Nanobody changes at the surface of a RimI-like acetylase

A glutamate, followed two positions along its strand by an aspartate, is the most distinctive residue of this site, which also includes several nonpolar side chains. The target is a ribosomal protein S18 acetylase RimI-like enzyme from an unclassified Janthinobacterium, possibly one domain of it, and the binder is a 126-residue nanobody. All structures and binding outcomes here are a model's predictions, not measurements.

Target sequence: MFLPDNLDSLHTYAAKLGSHALRCEAWVAQKLVGLIAIYCNDHGTRTAFISNVSVLPDWYNRGIATQLLARAIEEARLAGMHEIRLEVDQDNASAIGLYCKAGFGKVSGTAQSIFMQRCIRI

Starting nanobody: EVQLQASGGGLVQAGGSLRLSCAASGRTYSINAMAWFRQAPGKEREFVTAIIPALGYTSYTDSVKGRFTISRDNAKNTVYLEMNSLKPEDTAVYYCATRLNSLNPNLDRESKYHYWGQGTQVTVSS

Co-folded model of the target and the binder:
């Protein structure tokens, strides 16, 4: 069940993690419940890379990953990135479904994982 | 493309302690979870514990709760397993494993860990 109002105390924000990655964090009260880390520092290719995607197990299926992904895409856009890439296990159907709904498509893969990518509009 | 090196095993008497280490190299920035599994002679490999390092979340199988502690040194991409109050039934080869970029809430599913260390032997004598 997804209940946006159950998340009325949920806060998301981006914070720079040293000089390499932005952390898009989701908090409920004083508890960090989810995180997406995204690298937006390759200005030669203007391709951002989502690294670490994590949500606490007790907080799954509440739209937290969806909200964090939307925030990460916006942060990549603000940083001047033109596209975003990520790597996901080939058998992780729920994550692949989430990324597809967010506009990512498969661009390559191995036996164990696939790379997905989306463009950033202006 | 993650390589794992496990170490720290050995022989210890019941009631003793050991600390295992698992160092990761390669594409470590994509690690979602790191876990320890163990396999006793003649038995199936079983889940022991896991950590989601980015969130500090840990999970333990019931038989080790209160005795084992998993932790991570993020700067070294290394996880540790502190094993206290060891019992003969803890005797096994202990394997570390990693799971990349996962949104799967079940940390104990062996099939979701695609990169594995070589294992380190822990032997607990009476």
């Amino acid at each position: 069940m997804f209940l946006p109002d159950n998340l009325d105390s949920l806060h998301t924000y981006a914070a720079k993690l040293g000089s390499h990655a932005l952390r898009c964090e989701a908090w409920v009260a004083q508890k960090l419940v989810g995180l997406i880390a995204i690298y937006c520092n390759d200005h030669g290719t203007r391709t951002a890379f989502i690294s670490n995607v994590s949500v606490l197990p007790d907080w799954y299926n509440r739209g937290i990953a969806t909200q964090l992904l939307a925030r990460a895409i916006e942060e990549a856009r603000l940083a001047g990135m033109h596209e975003i890439r990520l790597e996901v296990d080939q058998d992780n159907a729920s994550a692949i479904g989430l990324y597809c709904k967010a506009g990512f498509g498969k661009v390559s893969g191995t036996a164990q994982s696939i790379f997905m990518q989306r463009c950033i509009r202006i | 493309e993650v390589q794992l090196q496990a170490s720290g095993g050995g022989l210890v008497q019941a009631g003793g302690s050991l600390r295992l280490s698992c160092a990761a190299s390669g594409r470590t920035y994509s690690i979602n979870a790191m876990a320890w599994f163990r396999q006793a002679p003649g038995k199936e490999r079983e889940f022991v514990t896991a950590i989601i390092p980015a969130l500090g979340y840990t999970s333990y199988t019931d038989s080790v709760k209160g005795r084992f502690t998993i932790s991570r040194d993020n700067a070294k991409n290394t996880v540790y397993l502190e094993m206290n109050s060891l019992k003969p039934e803890d005797t096994a080869v202990y394997y570390c494993a990693t799971r990349l970029n996962s949104l799967n809430p079940n940390l104990d599913r062996e099939s979701k860990y695609h990169y594995w260390g070589q294992g380190t032997q822990v032997t607990v004598s009476s």

Numbering runs sequentially along each chain rather than by an antibody scheme. At the start, the nanobody's CDR1 lies against target residues Phe49 to Ser54 and reaches Glu87, CDR2 covers target Leu56 and its neighbours, and CDR3 touches target Tyr60, Ala65, Glu87 and Asn92, among others. Every change is in the nanobody, and each candidate is compared with the working design, the best so far.

(1) Leu100→Asn/Ser111→Thr is predicted to stabilize the complex. The old CDR3 residues only graze target Asp89 and Asp91, and the new ones make no lasting contact. Any benefit is probably indirect: binder Asn101 gains a hydrogen bond to the target's Val53 backbone, and binder His114 gains one to target Asp89. Both changes are kept.

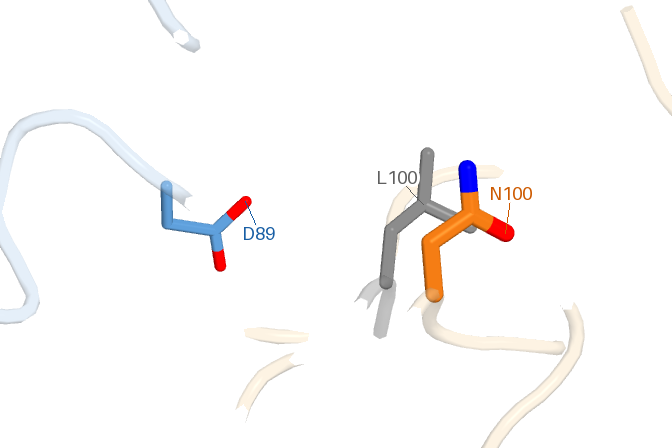
Leu100→Asn near target Asp89, with the old side chain gray, the new one orange and target residues blue. Each close-up shows one of several predicted models, with close polar atoms joined by dashes; the description keeps to bonds found in a majority of the models.

(2) With Tyr29→Pro/Pro53→Val/Asn100→Arg/Asn101→Gly, predicted affinity increases. In CDR3, Arg100 lies against target Glu87 and forms salt bridges with it and Asp89, while Gly101 gives up asparagine's hydrogen bonds to the target backbone. Pro29 in CDR1 retains contact with target Tyr39 but not Ser51, and CDR2 position 53 stays clear of the target. Charge pairing is a plausible cause, though no change is isolated. All four enter the working design.

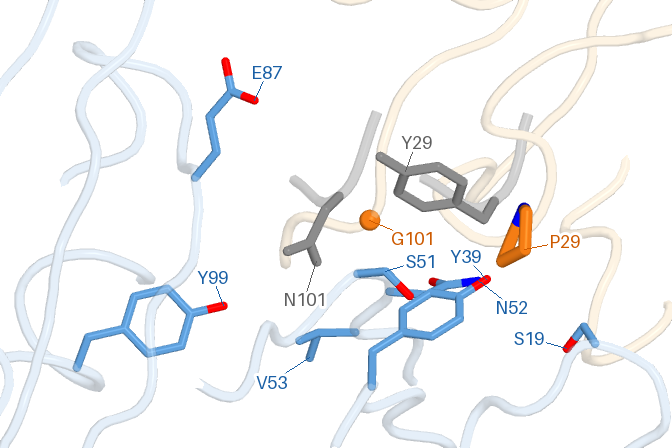
Tyr29→Pro and Asn101→Gly with target Tyr39, Ser51, Asn52, Val53 and Glu87.

(3) Pro29→Arg/Ser30→Gly is expected to hurt and is dropped. Position 29 still rests on target Tyr39, and position 30 still brushes target Ser51. Binder Arg100 loses its packing on target Glu87. Removing a proline and adding a glycine may loosen CDR1, but the local contacts do not explain the result.

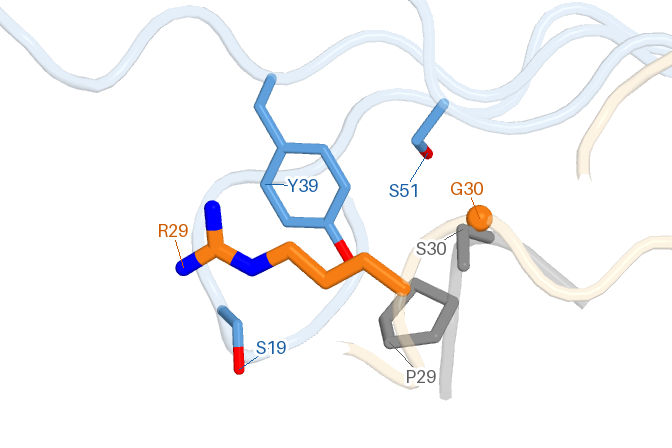
Pro29→Arg and Ser30→Gly beside target Tyr39 and Ser51.

(4) Computed binding goes down with Leu103→Thr. This CDR3 leucine nestles among target Val53, Val55, Ala65 and Ala95. Threonine loses that packing, and neither contact with target Tyr60, a backbone hydrogen bond to target Val53, nor a salt bridge from binder Arg27 to target Glu87 compensates. The shorter, more polar side chain probably underfills a hydrophobic pocket. Leucine stays.

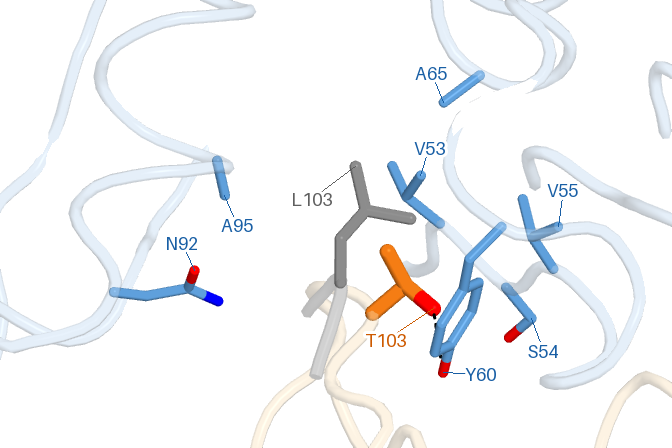
Leu103→Thr among target Val53, Val55, Tyr60, Ala65 and Ala95.

(5) Leu55→Tyr/Leu103→Arg is far less likely to bind, by the model, which finds no reliable placement for the nanobody. In the working design, CDR2's Leu55 fits against target Leu32, Gly34, Ser54, Val55 and Leu56. Tyrosine could crowd that patch, and arginine would bring charge to the nonpolar pocket around position 103. Either could be responsible, and neither is kept.

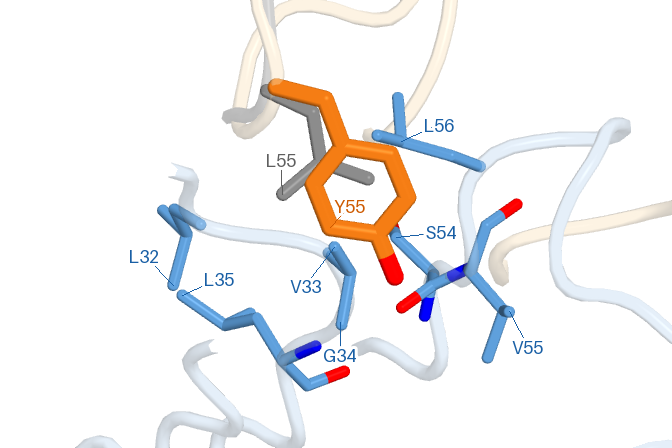
Leu55→Tyr, laid onto the earlier design's pose, with target Leu32, Gly34, Val55 and Leu56.

(6) Tyr57→His leaves predicted affinity essentially unchanged. Both rings sit on target Leu56 and Pro57, suggesting that this CDR2 position needs a flat surface more than tyrosine's hydroxyl. The working design retains tyrosine.

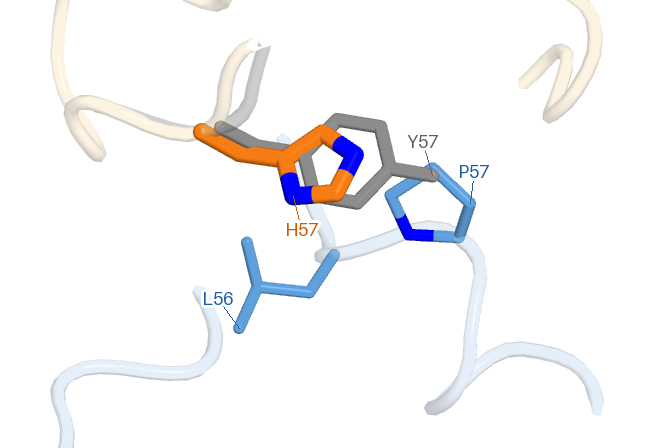
Tyr57→His against target Leu56 and Pro57.

(7) Arg27→Ala/Ile31→Val/Asn104→Ser/Pro105→Phe is predicted to destabilize the complex. Ala27 loses a marginal contact with target Phe49 and Glu87, and Phe105 meets target Tyr60 as proline does. Backbone hydrogen bonds from position 31 to target Asn52 and from position 104 to target Tyr60 disappear, although binder Asn32 gains a bond to Asn52. Both loops may sit less snugly, and the candidate is set aside.

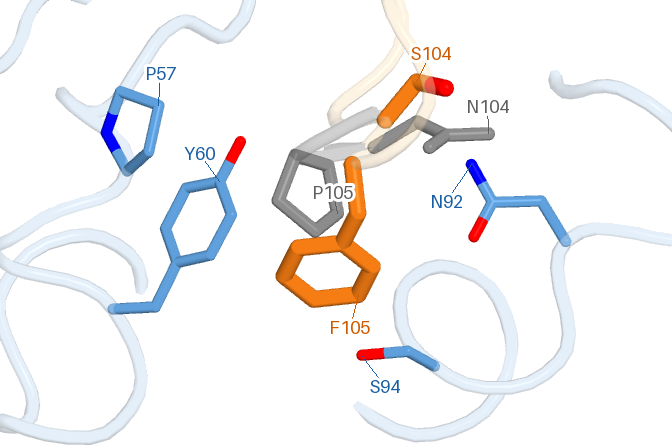
Pro105→Phe and Asn104→Ser near target Pro57, Tyr60 and Asn92.

(8) Predicted affinity decreases sharply with Arg27→Leu/Pro29→Asp/Tyr57→Glu/Ser102→Lys. Some new contacts look favorable: Asp29 hydrogen-bonds to target Tyr39, and Lys102 forms salt bridges with target Glu87 and Asp89. However, Glu57 loses target Pro57 and lies near target Asp58, where repulsion is likely, and Leu27 hardly reaches the target. Binder Arg100 also stops packing on target Glu87, and binder His114 loses its bond to target Asp89. The cost cannot be assigned to one change, and all are discarded.

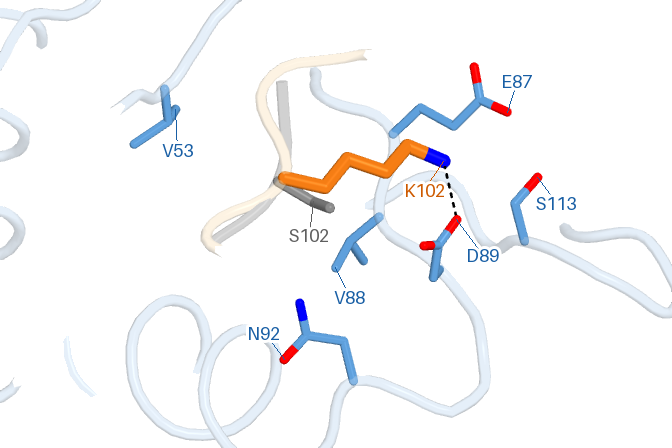
Ser102→Lys with target Glu87, Val88, Asp89 and Asn92.

(9) Ser30→His/Asn32→Glu is expected to help. In CDR1, His30 packs against target Phe49 and Ser51, where serine makes only a glancing contact. Glu32 trades a hydrogen bond to target Ser54 for packing against it, and the backbone of binder Pro29 gains a bond to target Ser51. The larger side chains appear to cover this strand more fully. The pair is carried forward.

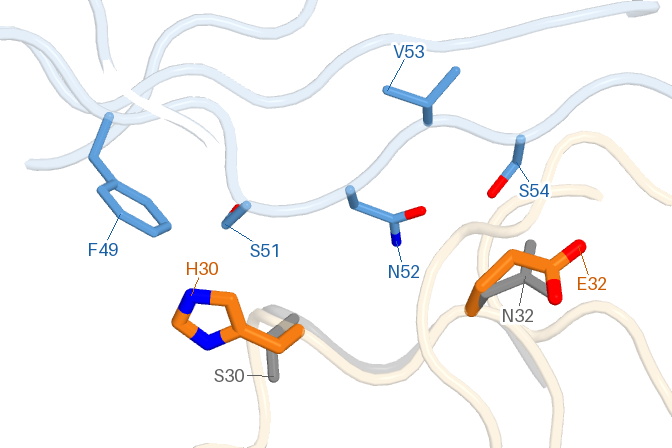
Asn32→Glu and Ser30→His along target Phe49, Ser51, Asn52 and Ser54.

(10) Arg100→Gln is less likely to bind, by the model. The salt bridges to target Glu87 and Asp89 vanish, leaving only a faint contact with Glu87. Made alone, this change suggests that a polar but neutral side chain cannot replace arginine opposite the acidic pair. Arginine stays.

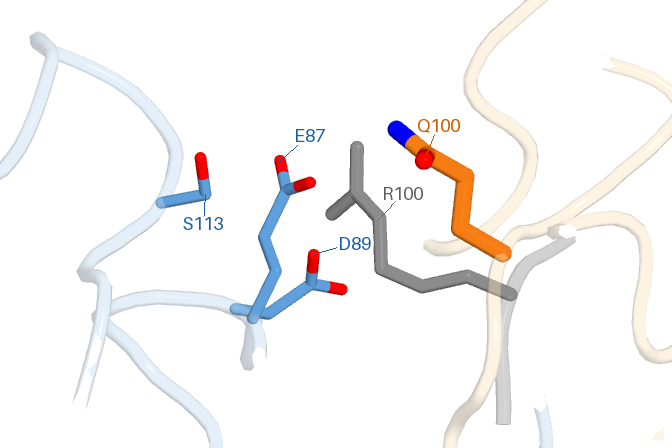
Arg100→Gln facing target Glu87 and Asp89.

(11) Computed binding goes down steeply with Glu32→Pro/Leu55→Phe/Tyr57→Phe/Pro105→Arg. The phenylalanines preserve CDR2's contacts, with Phe55 adding target Val33, but the nanobody shifts on the target. Pro32 only skims target Asn52 and Ser54, Arg105 keeps target Tyr60 but loses Pro57, and binder residues 29 and 30 let go of target Ser51 and Phe49. Relocated prolines may reshape the loops, and new CDR3 contacts with target Tyr99 and Ser54 do not offset the losses. Nothing is kept.

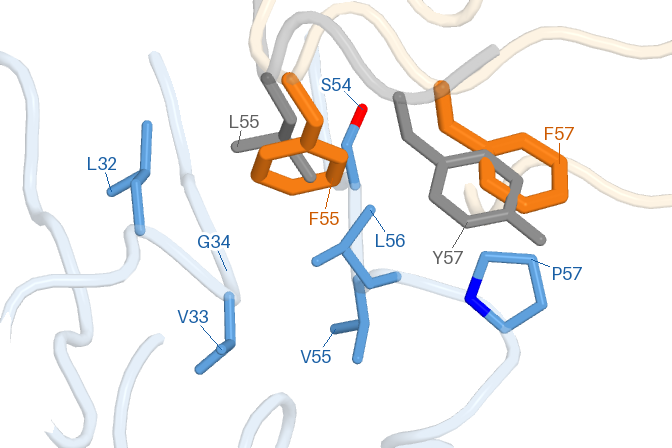
Leu55→Phe and Tyr57→Phe over target Leu32, Val33, Leu56 and Pro57.

(12) With Arg100→His, predicted affinity decreases. Histidine holds no lasting contact with the target. Shorter than arginine and mostly uncharged at neutral pH, it probably lacks both the reach and the charge to pair with target Glu87 and Asp89. The working design is unchanged.

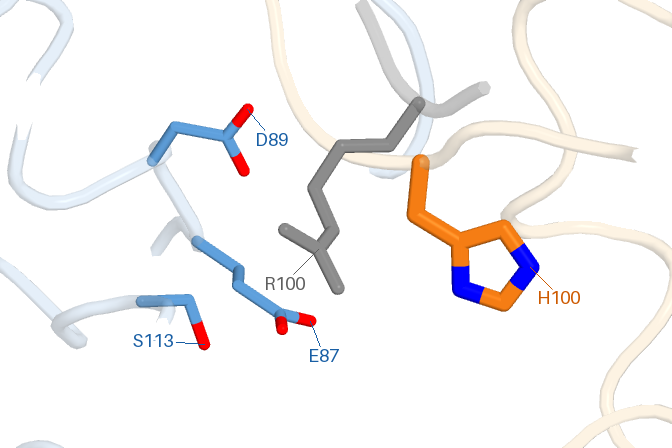
Arg100→His near target Glu87 and Asp89.

(13) Glu32→Asn/Gly101→Asn, which restores two starting residues, is expected to hurt. Asn32 hydrogen-bonds to target Ser54 and the Val53 backbone, and Asn101 to the target backbone at Val53 and Glu87, where glycine makes little contact. Binder Pro29 loses its bond to target Ser51. The contacts do not readily explain the decline, which shows that extra hydrogen bonds need not improve predicted binding. Glu32 and Gly101 remain.

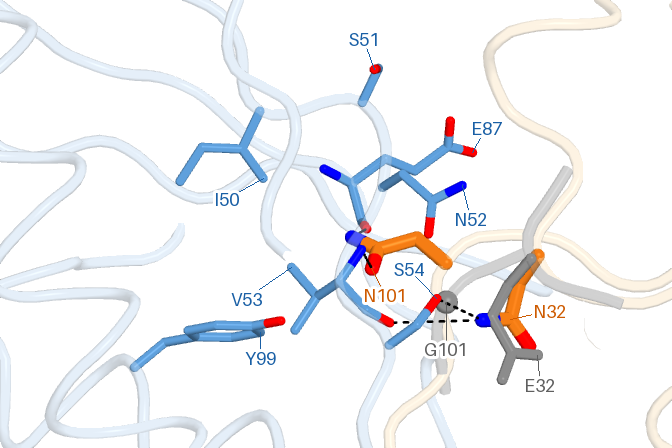
Gly101→Asn and Glu32→Asn with target Asn52, Val53, Ser54 and Glu87.

(14) Pro29→Asp/Arg100→His is predicted to destabilize the complex and is not adopted. Asp29 adds a hydrogen bond to target Tyr39 but loses the backbone bond to target Ser51. His100 again forfeits the salt bridges to target Glu87 and Asp89. Because His100 alone lowers computed binding, the aspartate's own effect is uncertain.

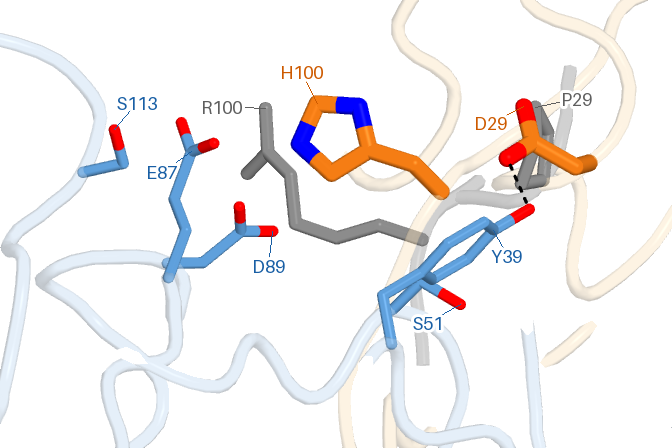
Pro29→Asp and Arg100→His with target Tyr39, Ser51, Glu87 and Asp89.

(15) Computed binding goes up with Ser102→Arg. Arginine keeps this CDR3 position's backbone hydrogen bond to target Asn92, packs against target Glu87 and adds salt bridges to Glu87 and Asp89. CDR1 loses some contact with target Tyr39, Phe49 and Ser51, while binder Glu32 gains contact with target Asn52 and a hydrogen bond to Ser54. The acidic pair apparently has room for a second arginine. Lysine makes similar bridges in candidate 8, so its companion changes may account for that decline. Arg102 joins the working design.

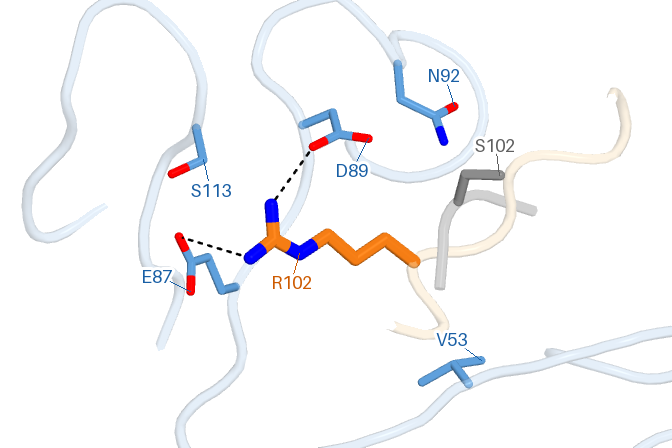
Ser102→Arg with target Glu87, Asp89 and Asn92.

(16) Glu32→Tyr/Arg100→Met is much less likely to bind, by the model. Tyr32 still touches target Ser54 but loses the hydrogen bond to it and the contact with target Asn52. Met100 gives up arginine's packing on target Phe49 and its salt bridge to Glu87, as might be expected of an uncharged chain. A new contact between binder Ile52 and target Pro57 does not make up for this, and both changes are dropped.

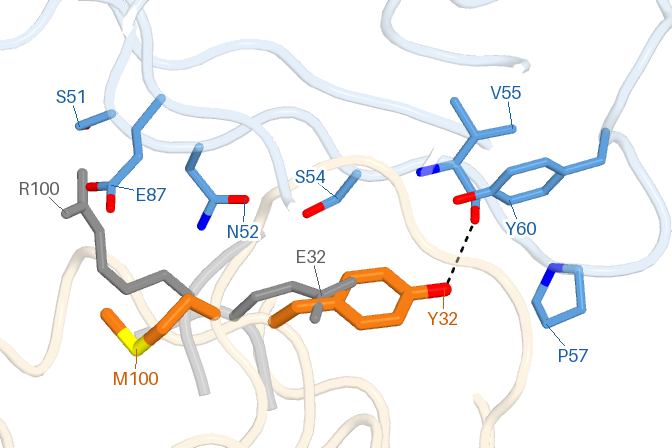
Glu32→Tyr and Arg100→Met with target Asn52, Ser54 and Glu87.

(17) Glu32→Asp/Tyr57→Thr is expected to hurt badly. Asp32 keeps the hydrogen bond to target Ser54 but loses glutamate's packing there and on target Asn52. Thr57 reaches target Leu56 but not Pro57, and binder Leu103 loses a backbone bond to target Tyr60. Both replacements are smaller and probably leave surface uncovered, though their effects cannot be separated. Neither is kept.

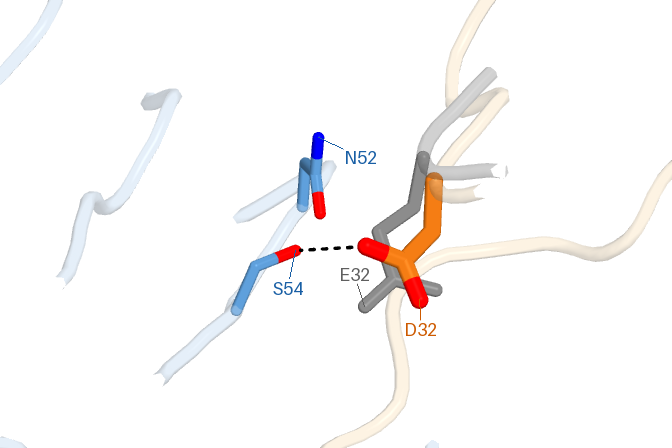
Glu32→Asp beside target Asn52 and Ser54.

Candidate 15 is the best design overall, with a confidently modelled interface and far higher predicted affinity than the start. It carries Tyr29→Pro/Ser30→His/Asn32→Glu/Pro53→Val/Leu100→Arg/Asn101→Gly/Ser102→Arg/Ser111→Thr.

Final nanobody: EVQLQASGGGLVQAGGSLRLSCAASGRTPHIEAMAWFRQAPGKEREFVTAIIVALGYTSYTDSVKGRFTISRDNAKNTVYLEMNSLKPEDTAVYYCATRRGRLNPNLDRETKYHYWGQGTQVTVSS

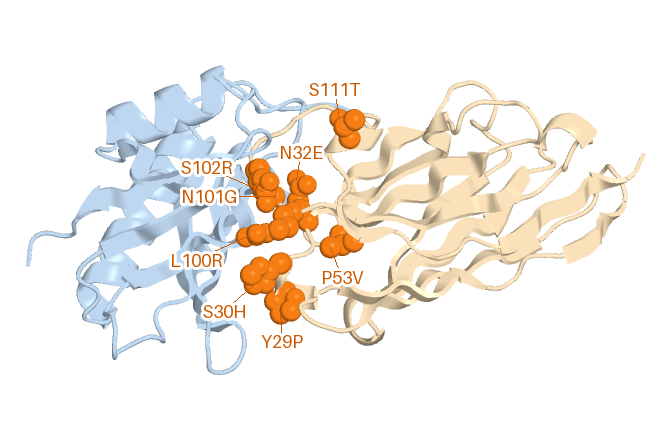
The final complex, with the target pale blue, the binder pale orange and side chains that differ from the start as orange spheres.

The predictions favor a binder whose CDR3 combines positive charge with hydrophobic packing. Arginines at binder positions 100 and 102 meet the target's Glu87 and Asp89 patch, and Lys112 pairs with target Asp89 and Asp91. Leucine at 103 fills the pocket lined by target Val53, Val55, Ala65 and Ala95. Single changes support the choices at 100, 102 and 103 most directly.

With less direct evidence, the predictions also favor leucine at binder position 55 against target Leu32 and Leu56, a ring such as tyrosine or histidine at 57 over target Pro57, and His30 and Glu32 along the target strand from Ser51 to Ser54. They argue against neutral replacements at 100 and a small polar residue at 103. From combined changes only, they also caution against charge at 103, an acidic or small side chain at 57, and replacing Glu32 or Gly101 merely to add hydrogen bonds.